# Editing a nanobody against a bacterial nucleotidyltransferase domain-containing protein

The starting design is a 113-residue nanobody that sits across an acidic helix and neighboring loop of its target, a bacterial nucleotidyltransferase domain-containing protein. All structures and binding changes described here are computer predictions, not laboratory measurements.

Target sequence: MDIESIKNIVAQWADSEPLVTKAYIFGSRARGDYRKDSDLDVAIEIEMEPGDESKLATWLCEKQGLEESLSRLIPYDLQLEYLNGDETPNVLSGVERESRPGKTGQWHK

Starting nanobody: DVQLQASGGGSVQAGGSLRLSCVASQNILSLASIGWYRQVPGSQRERVALISGDFIYYAGSVEGRFTISRDNAKNSIYLQMNNLKPEDSAVYYCRARRGREYWGQGTQVTVSS

This is the structural model for those sequences.
């Protein structure tokens, strides 16, 4: 499956998920140096669910469901990551390095 | 599809207790998450308590007063609500996620001063 098809699947998935506000493909598949068995790395920004105390709480509550719903749509093992600015510095650094403007796989609602 | 049946609502005085039950039509362990939400008419539905794998969440307004639990053999979750306050009055809904989200019918909880 080419990167443009993966981008379209992730974009349609993100649009179907009310909590997801932004999605980024990063890692080896975004760089183009992937192996056939490489994971798909996706980072998302989310809204906070009403009644939750933080976006992190919302992520921990919804992570497994979000992983399941996207994993069904792709033929790769999924690594779904939570991105919340400087609170997630490792994910932020990976996304900024590998998904900057002009790279494939970035989606905004 | 996942079907959910919630029960156990009622009227109690402030300081009282209630226990809600929710029975799922699927094995609880096959669900990505299952939990309780509540809604007052005219307001957004809000998460109260949830189980997802080993993670358990409580809203700050109920932490220490409410306890979520599960009985995998009965495909059920429970919400033990202690020290109830008038602001806990709402329709309580059971919600599960398995791909899509699924909602049970609500059960009314009314707490009088």
């Amino acid at each position: 499956m080419d990167i443009e098809s993966i981008k379209n699947i992730v974009a349609q998935w993100a649009d179907s998920e009310p909590l997801v506000t932004k999605a980024y493909i990063f890692g080896s598949r975004a760089r183009g140096d992937y192996r056939k068995d490489s994971d798909l790395d996706v980072a998302i920004e989310i809204e906070m669910e009403p009644g939750d105390e933080s976006k992190l709480a919302t992520w921990l509550c919804e992570k497994q469901g979000l992983e399941e719903s996207l994993s069904r749509l792709i033929p790769y093992d999924l690594q779904l990551e939570y991105l919340n600015g400087d609170e997630t510095p490792n994910v932020l650094s990976g996304v900024e390095r590998e998904s900057r403007p002009g790279k494939t796989g970035q989606w905004h609602k | 599809d996942v079907q959910l049946q919630a029960s156990g609502g009622g009227s109690v005085q402030a300081g009282g207790s209630l226990r809600l039950s929710c029975v799922a039509s699927q094995n609880i362990l096959s669900l990505a998450s299952i939990g309780w939400y509540r809604q007052v008419p005219g307001s957004q539905r809000e998460r109260v308590a949830l189980i997802s794998g080993d993670f358990i969440y409580y809203a700050g307004s109920v932490e220490g007063r409410f306890t979520i639990s599960r009985d995998n053999a009965k495909n059920s979750i429970y919400l033990q609500m202690n020290n109830l306050k008038p602001e806990d009055s709402a329709v309580y809904y059971c919600r599960a996620r398995r791909g899509r989200e699924y909602w049970g019918q609500g059960t009314q909880v009314t707490v009088s001063s």

Numbering is sequential along each chain and follows no antibody scheme. Binder L50, F55 and Y57, in CDR2, gather around target C61. Framework R47 pairs its backbone with target P50 and forms salt bridges to target D52 and E62. In CDR3, R95 bridges to target E62 and R97 to target E17 and E62, while A32 in CDR1 rests against target Q64.

Each candidate is made from, and compared with, the parent, meaning the best design so far.

## The CDRs around target C61

With A32→L + L50→S, the binder is predicted to underperform the parent by a wide margin. Binder L32 lies against target G65 and E68 instead of Q64, while the small, polar S50 hardly reaches target C61. Lost nonpolar cover over the cysteine may be part of the cost.

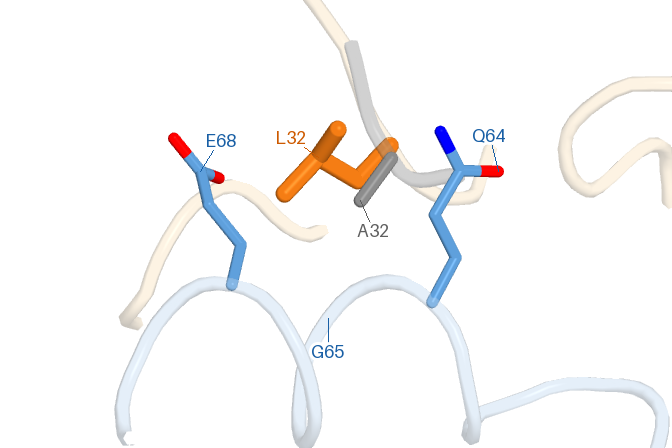
A32→L beside target Q64, G65 and E68, with the old side chain gray, the new one orange and target residues blue. Here and below, any dashes link polar atoms that lie close in one sampled model; only those that persist from model to model count as bonds in the text.

If the binder acquires S33→I + L50→Y, the complex is expected to be much less stable. Binder Y50 still meets target C61 and I33 reaches target Q64, but A32 loses that glutamine and R97 loses its bridge to target E62. The added bulk may disturb a close fit.

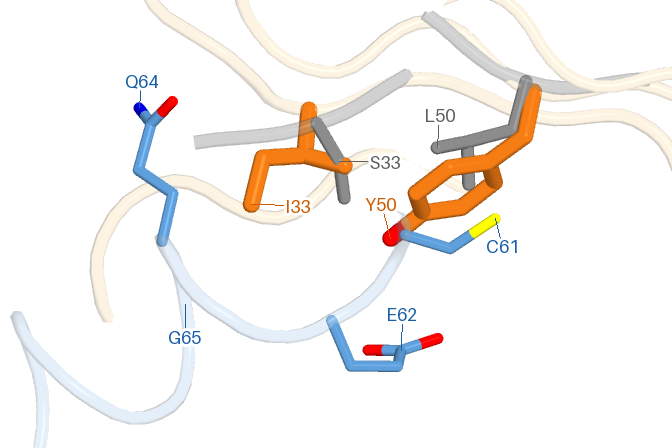
S33→I + L50→Y beside target C61, E62, Q64 and G65.

F55→L + R97→H yields a far looser predicted binder. Binder L55 keeps target L60 and C61 as partners. H97, shorter than arginine and mostly uncharged, stays against target G65 but gives up the salt bridges to E17 and E62. Either edit could be responsible.

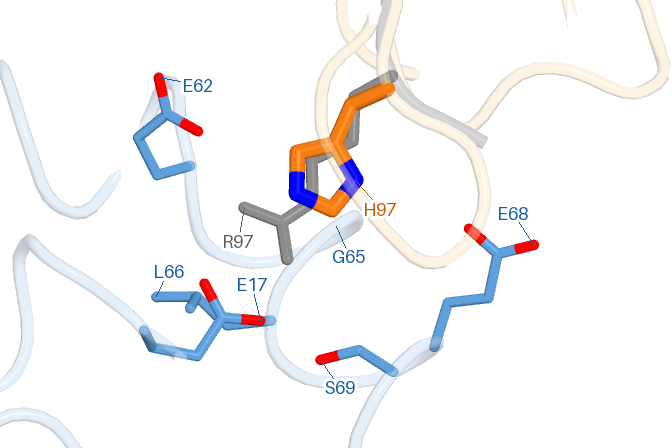
R97→H among target E17, E62, G65 and S69.

## CDR3 and its neighbors along the helix

The candidate R95→G + G99→P falls short of the parent in the prediction. Binder G95 has no side chain to pair with target E62, and P99 loses the backbone hydrogen bond to target E68, as suits a residue with no amide hydrogen. Neither holds a lasting contact, and the nanobody shifts position.

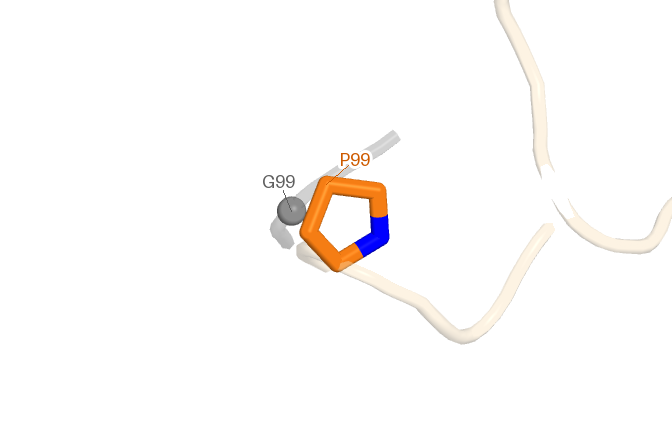
G99→P, with the old binder laid onto the new pose and no target residue near enough to draw.

Given S33→R + Y57→R, the modelled complex is much less stable. In the parent, binder S33 just grazes target C61, while Y57 lies against target D52, A57 and C61. The candidate cannot be placed reliably, so contacts offer no explanation, but adding positive charge evidently does not suffice on this acidic surface.

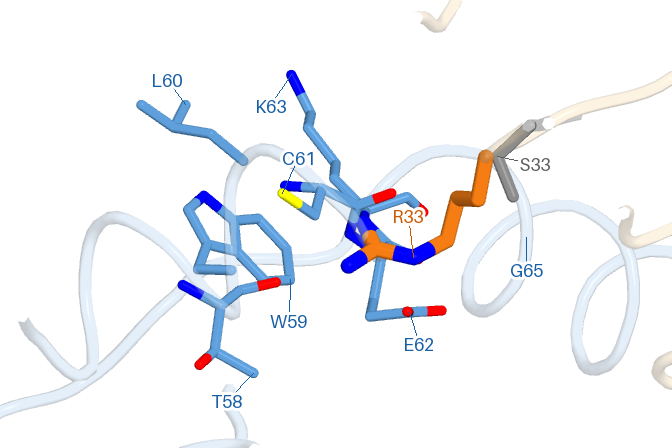
S33→R, laid onto the earlier design's pose, near target T58, C61, E62 and G65.

Applying R95→Y + G99→L loosens predicted binding. Binder L99 finds target E68 and R72, but Y95 only brushes target E62, and R97 loses its bridge there too. The lost charge pairing plausibly outweighs the new packing.

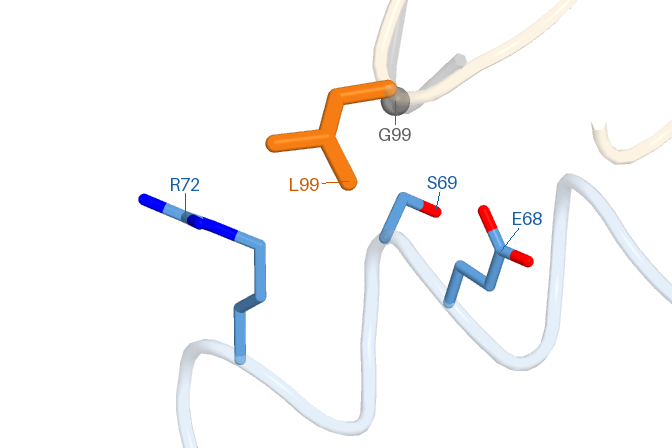
G99→L beside target E68, S69 and R72.

With L31→I + R97→Y, the binder is predicted to perform like the parent, which is retained. Binder position 31 has no persistent contact before or after. Y97 trades arginine's salt bridges for hydrogen bonds to target E17 and S69 and lies against G65, suggesting that a long, polar aromatic can substitute for charge here.

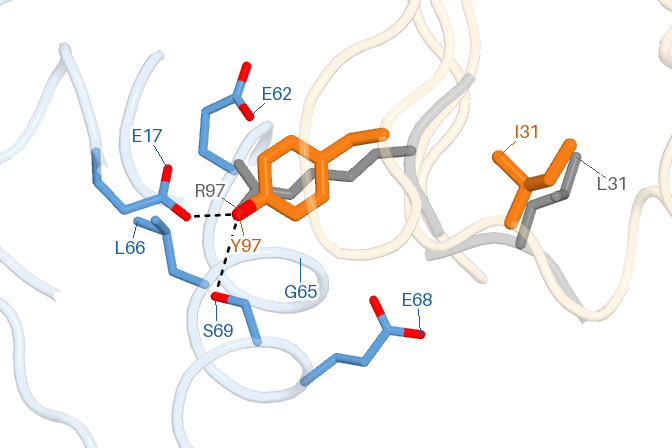
L31→I + R97→Y with target E17, E62, G65 and S69.

## CDR2, CDR3 and the edges of the site

Should the binder take on L50→A + Y57→F, the complex is expected to be less stable. Both new side chains touch target C61, but F57 lacks tyrosine's hydroxyl and its hydrogen bonds to target G51 and D52. The pose moves and binder R47 loses target E49 and P50, so a weaker hold on the loop may contribute.

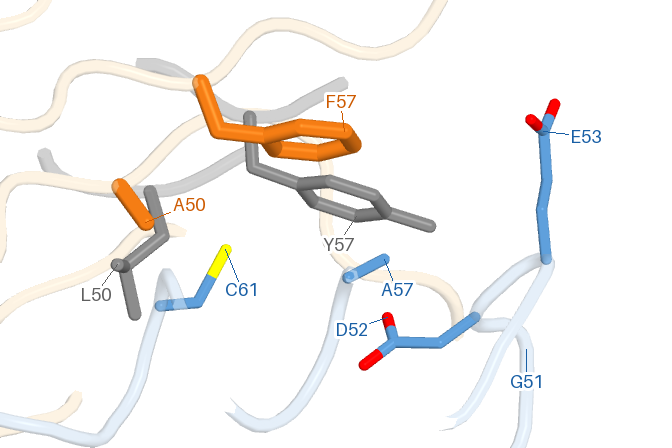
L50→A + Y57→F beside target G51, D52, E53, A57 and C61.

A59→N + R95→F gives a looser binder in the prediction. Binder N59, like the alanine before it, only skims target G51 and E53. F95 loses the salt bridge to target E62 and finds no replacement, making it the likelier cause.

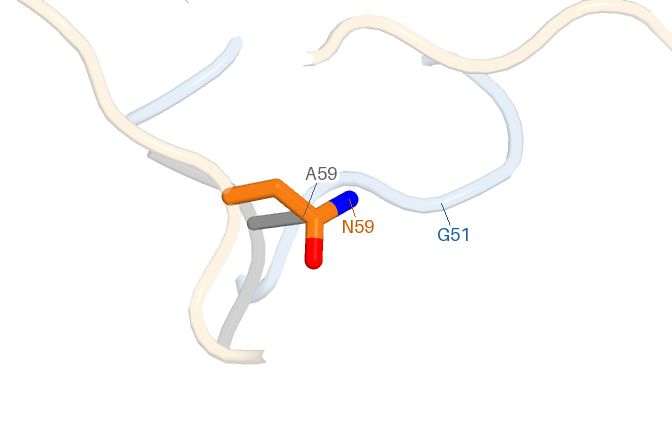
A59→N beside target G51.

The candidate L50→N + R95→G is predicted to underperform the parent. Binder N50 retains little contact with target C61, and G95 cannot reach target E62. Packing and charge pairing disappear together, so their costs cannot be separated.

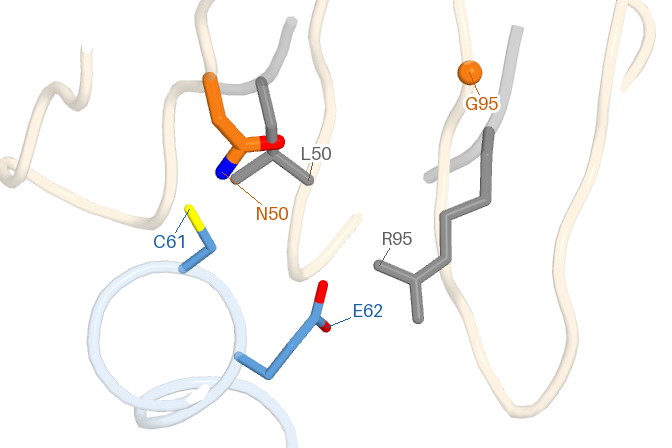
L50→N + R95→G with target C61 and E62.

Once the binder acquires A59→N + G99→K, the modelled complex is more stable, and this candidate becomes the parent. Binder N59 now rests on target G51 and hydrogen-bonds to its backbone. K99 exchanges glycine's backbone bond to target E68 for packing against S69 and R72. Binder R97 also swaps its bridge to target E62 for a bond to the G65 backbone. Either edge of the site may supply the gain.

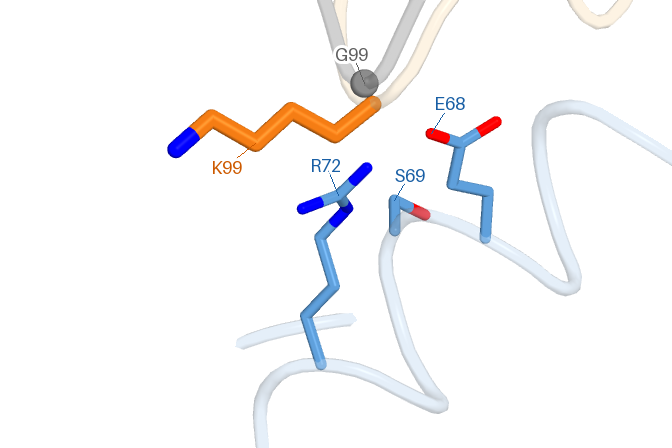
G99→K beside target E68, S69 and R72.

## The middle of the helix

S33→W + R95→T, applied to this new parent, yields a far looser predicted binder. No dependable pose emerges. Judging from the parent, tryptophan may crowd the space beside target C61, and threonine cannot reproduce the salt bridge to target E62.

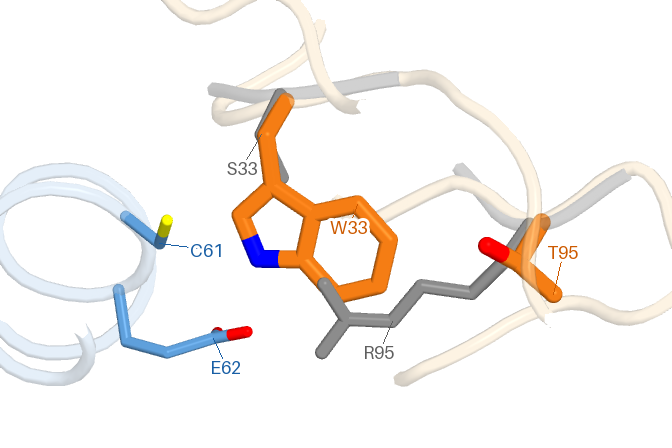
S33→W + R95→T, laid onto the earlier design's pose, beside target C61 and E62.

With A32→S + G53→S, the binder is computed to trail the parent. Binder S32 stays against target Q64 and adds a hydrogen bond to E68, while S53 turns a marginal contact with target Q64 into a hydrogen bond. These gains leave the loss unexplained, although burying a hydroxyl can cost more than its new bond repays.

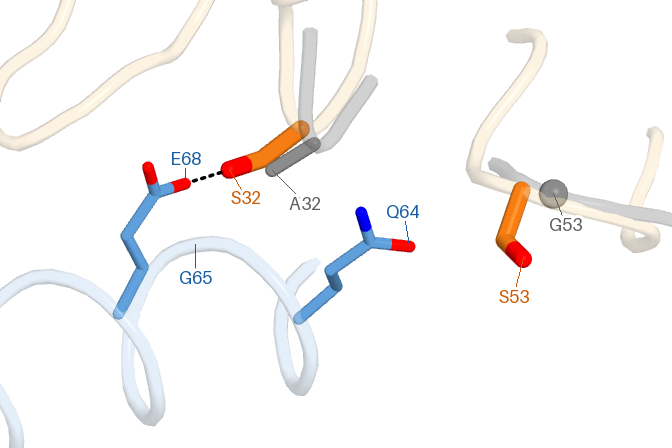
A32→S + G53→S beside target Q64, G65 and E68.

## The CDR3 tip and the CDR2 face

If the binder takes on R98→K + K99→N, the complex is expected to be about as stable as before, and the parent stays. Binder position 98 remains at the fringe of target G65 and E68. N99 keeps target R72 but not S69, suggesting that position 99 does not require a positive charge.

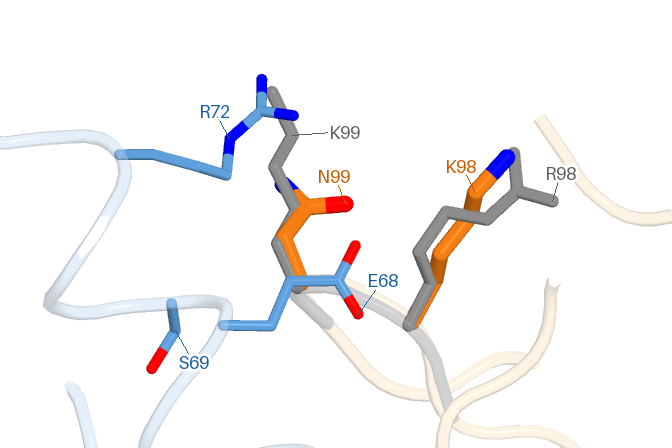
R98→K + K99→N near target E68, S69 and R72.

Y57→V + R98→Y makes predicted binding much looser. In the parent, binder Y57 bonds to the backbone of target G51 and E53 and lies against D52, A57 and C61, while binder R98 is peripheral. The candidate's placement is too uncertain to show which edit does the harm.

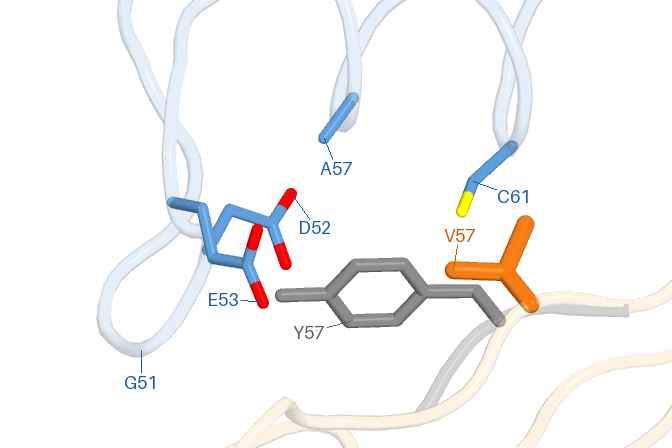
Y57→V with target G51, D52, E53, A57 and C61.

The candidate A32→P + F55→M falls far below the parent in the prediction. Binder P32 extends from target Q64 to G65 and E68, and M55 still meets target L60 and C61, but binder E46 and N59 lose their packing on the target loop. Proline may strain CDR1, or flexible methionine may fit less well than a flat ring.

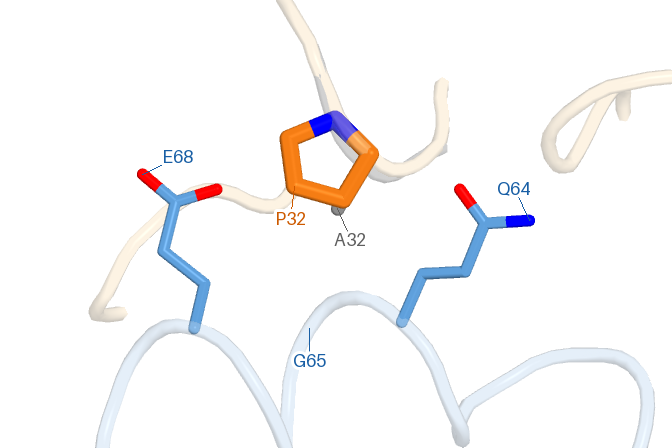
A32→P beside target Q64, G65 and E68.

With Y57→S + K99→Y in place, the complex is predicted to be more stable, and both edits pass into the parent. Binder S57 only grazes target D52, A57 and C61, and N59 loses its hydrogen bond to target G51. However, Y99 spreads over target E68 as well as S69 and R72, while binder Y37 and S52 settle against target E49 and C61, respectively. The broad ring and this resettling may together repay what is lost.

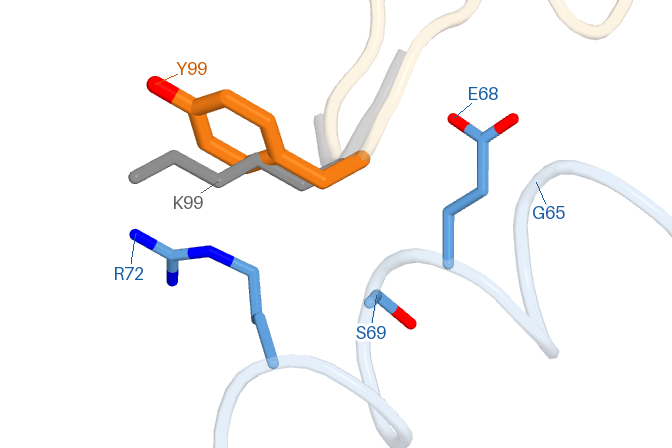
K99→Y beside target G65, E68, S69 and R72.

Applying S52→F + R97→H yields a much looser predicted binder, with no trustworthy pose. In the parent, the small binder S52 sits against target C61, and R97 reaches target E17, G65 and S69. Crowding by phenylalanine and histidine's shorter reach are both possible causes.

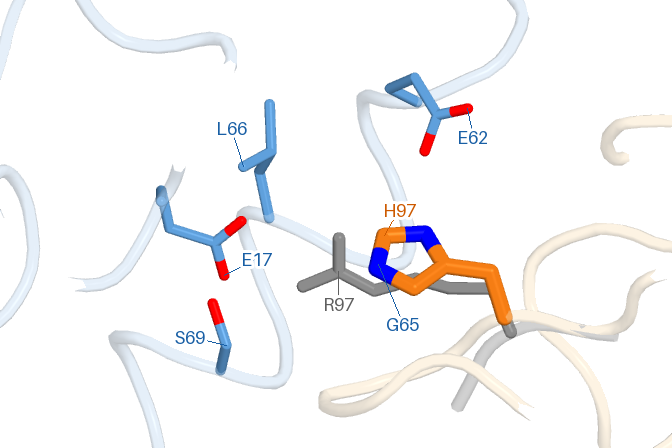
R97→H, laid onto the earlier design's pose, among target E17, E62, G65 and S69.

With R95→N + R98→K, the binder is predicted to underperform the parent severely. Binder K98 stays peripheral, while N95 loses the bridge to target E62. Binder G60 and Y99 also let go of target E53 and E68, respectively. Because R98→K appears earlier in a neutral pair, the loss of R95 is the likelier cause.

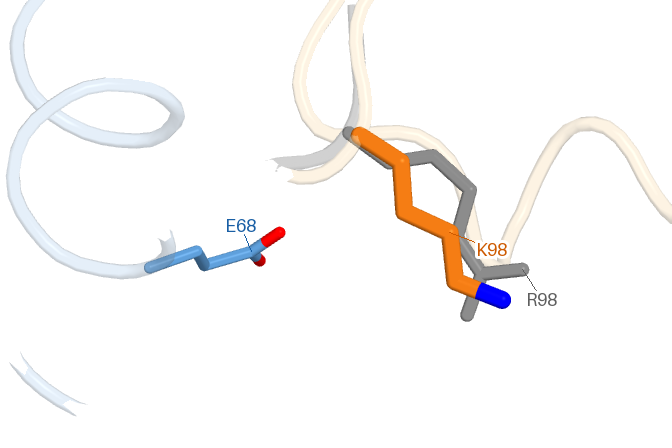
R98→K near target E68.

## The interface as a whole

The best design carries Y57→S + A59→N + G99→Y relative to the start. It is predicted to bind better than the starting nanobody, and its interface is modelled with confidence.

Final nanobody: DVQLQASGGGSVQAGGSLRLSCVASQNILSLASIGWYRQVPGSQRERVALISGDFISYNGSVEGRFTISRDNAKNSIYLQMNNLKPEDSAVYYCRARRYREYWGQGTQVTVSS

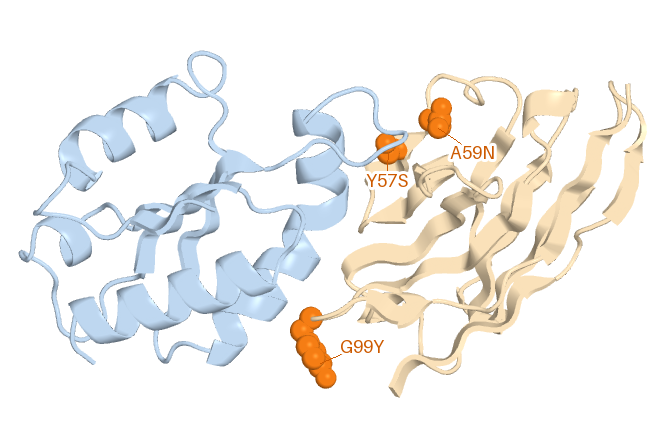
The final complex, with the target pale blue, the binder pale orange and the side chains changed by Y57→S + A59→N + G99→Y as orange spheres.

The predictions favor a binder that surrounds target C61 with nonpolar L50, aromatic F55 and small S52, and meets target D52 and E62 with arginines, R47 reaching both and R95 the latter. Binder position 97 appears to need a long side chain that can bond to target E17, either arginine or tyrosine. At the edges, the favored design lays binder Y99 across target E68, S69 and R72, and binder N59 against target G51. Serine at binder position 57 is favored together with Y99, though candidates with arginine, phenylalanine or valine at 57 lose ground.

Since every edit comes paired, these preferences are inferences. On that basis, the predictions argue against replacing binder A32, L50, F55 or R95, adding bulk at binder positions 33 or 52, or placing histidine at 97.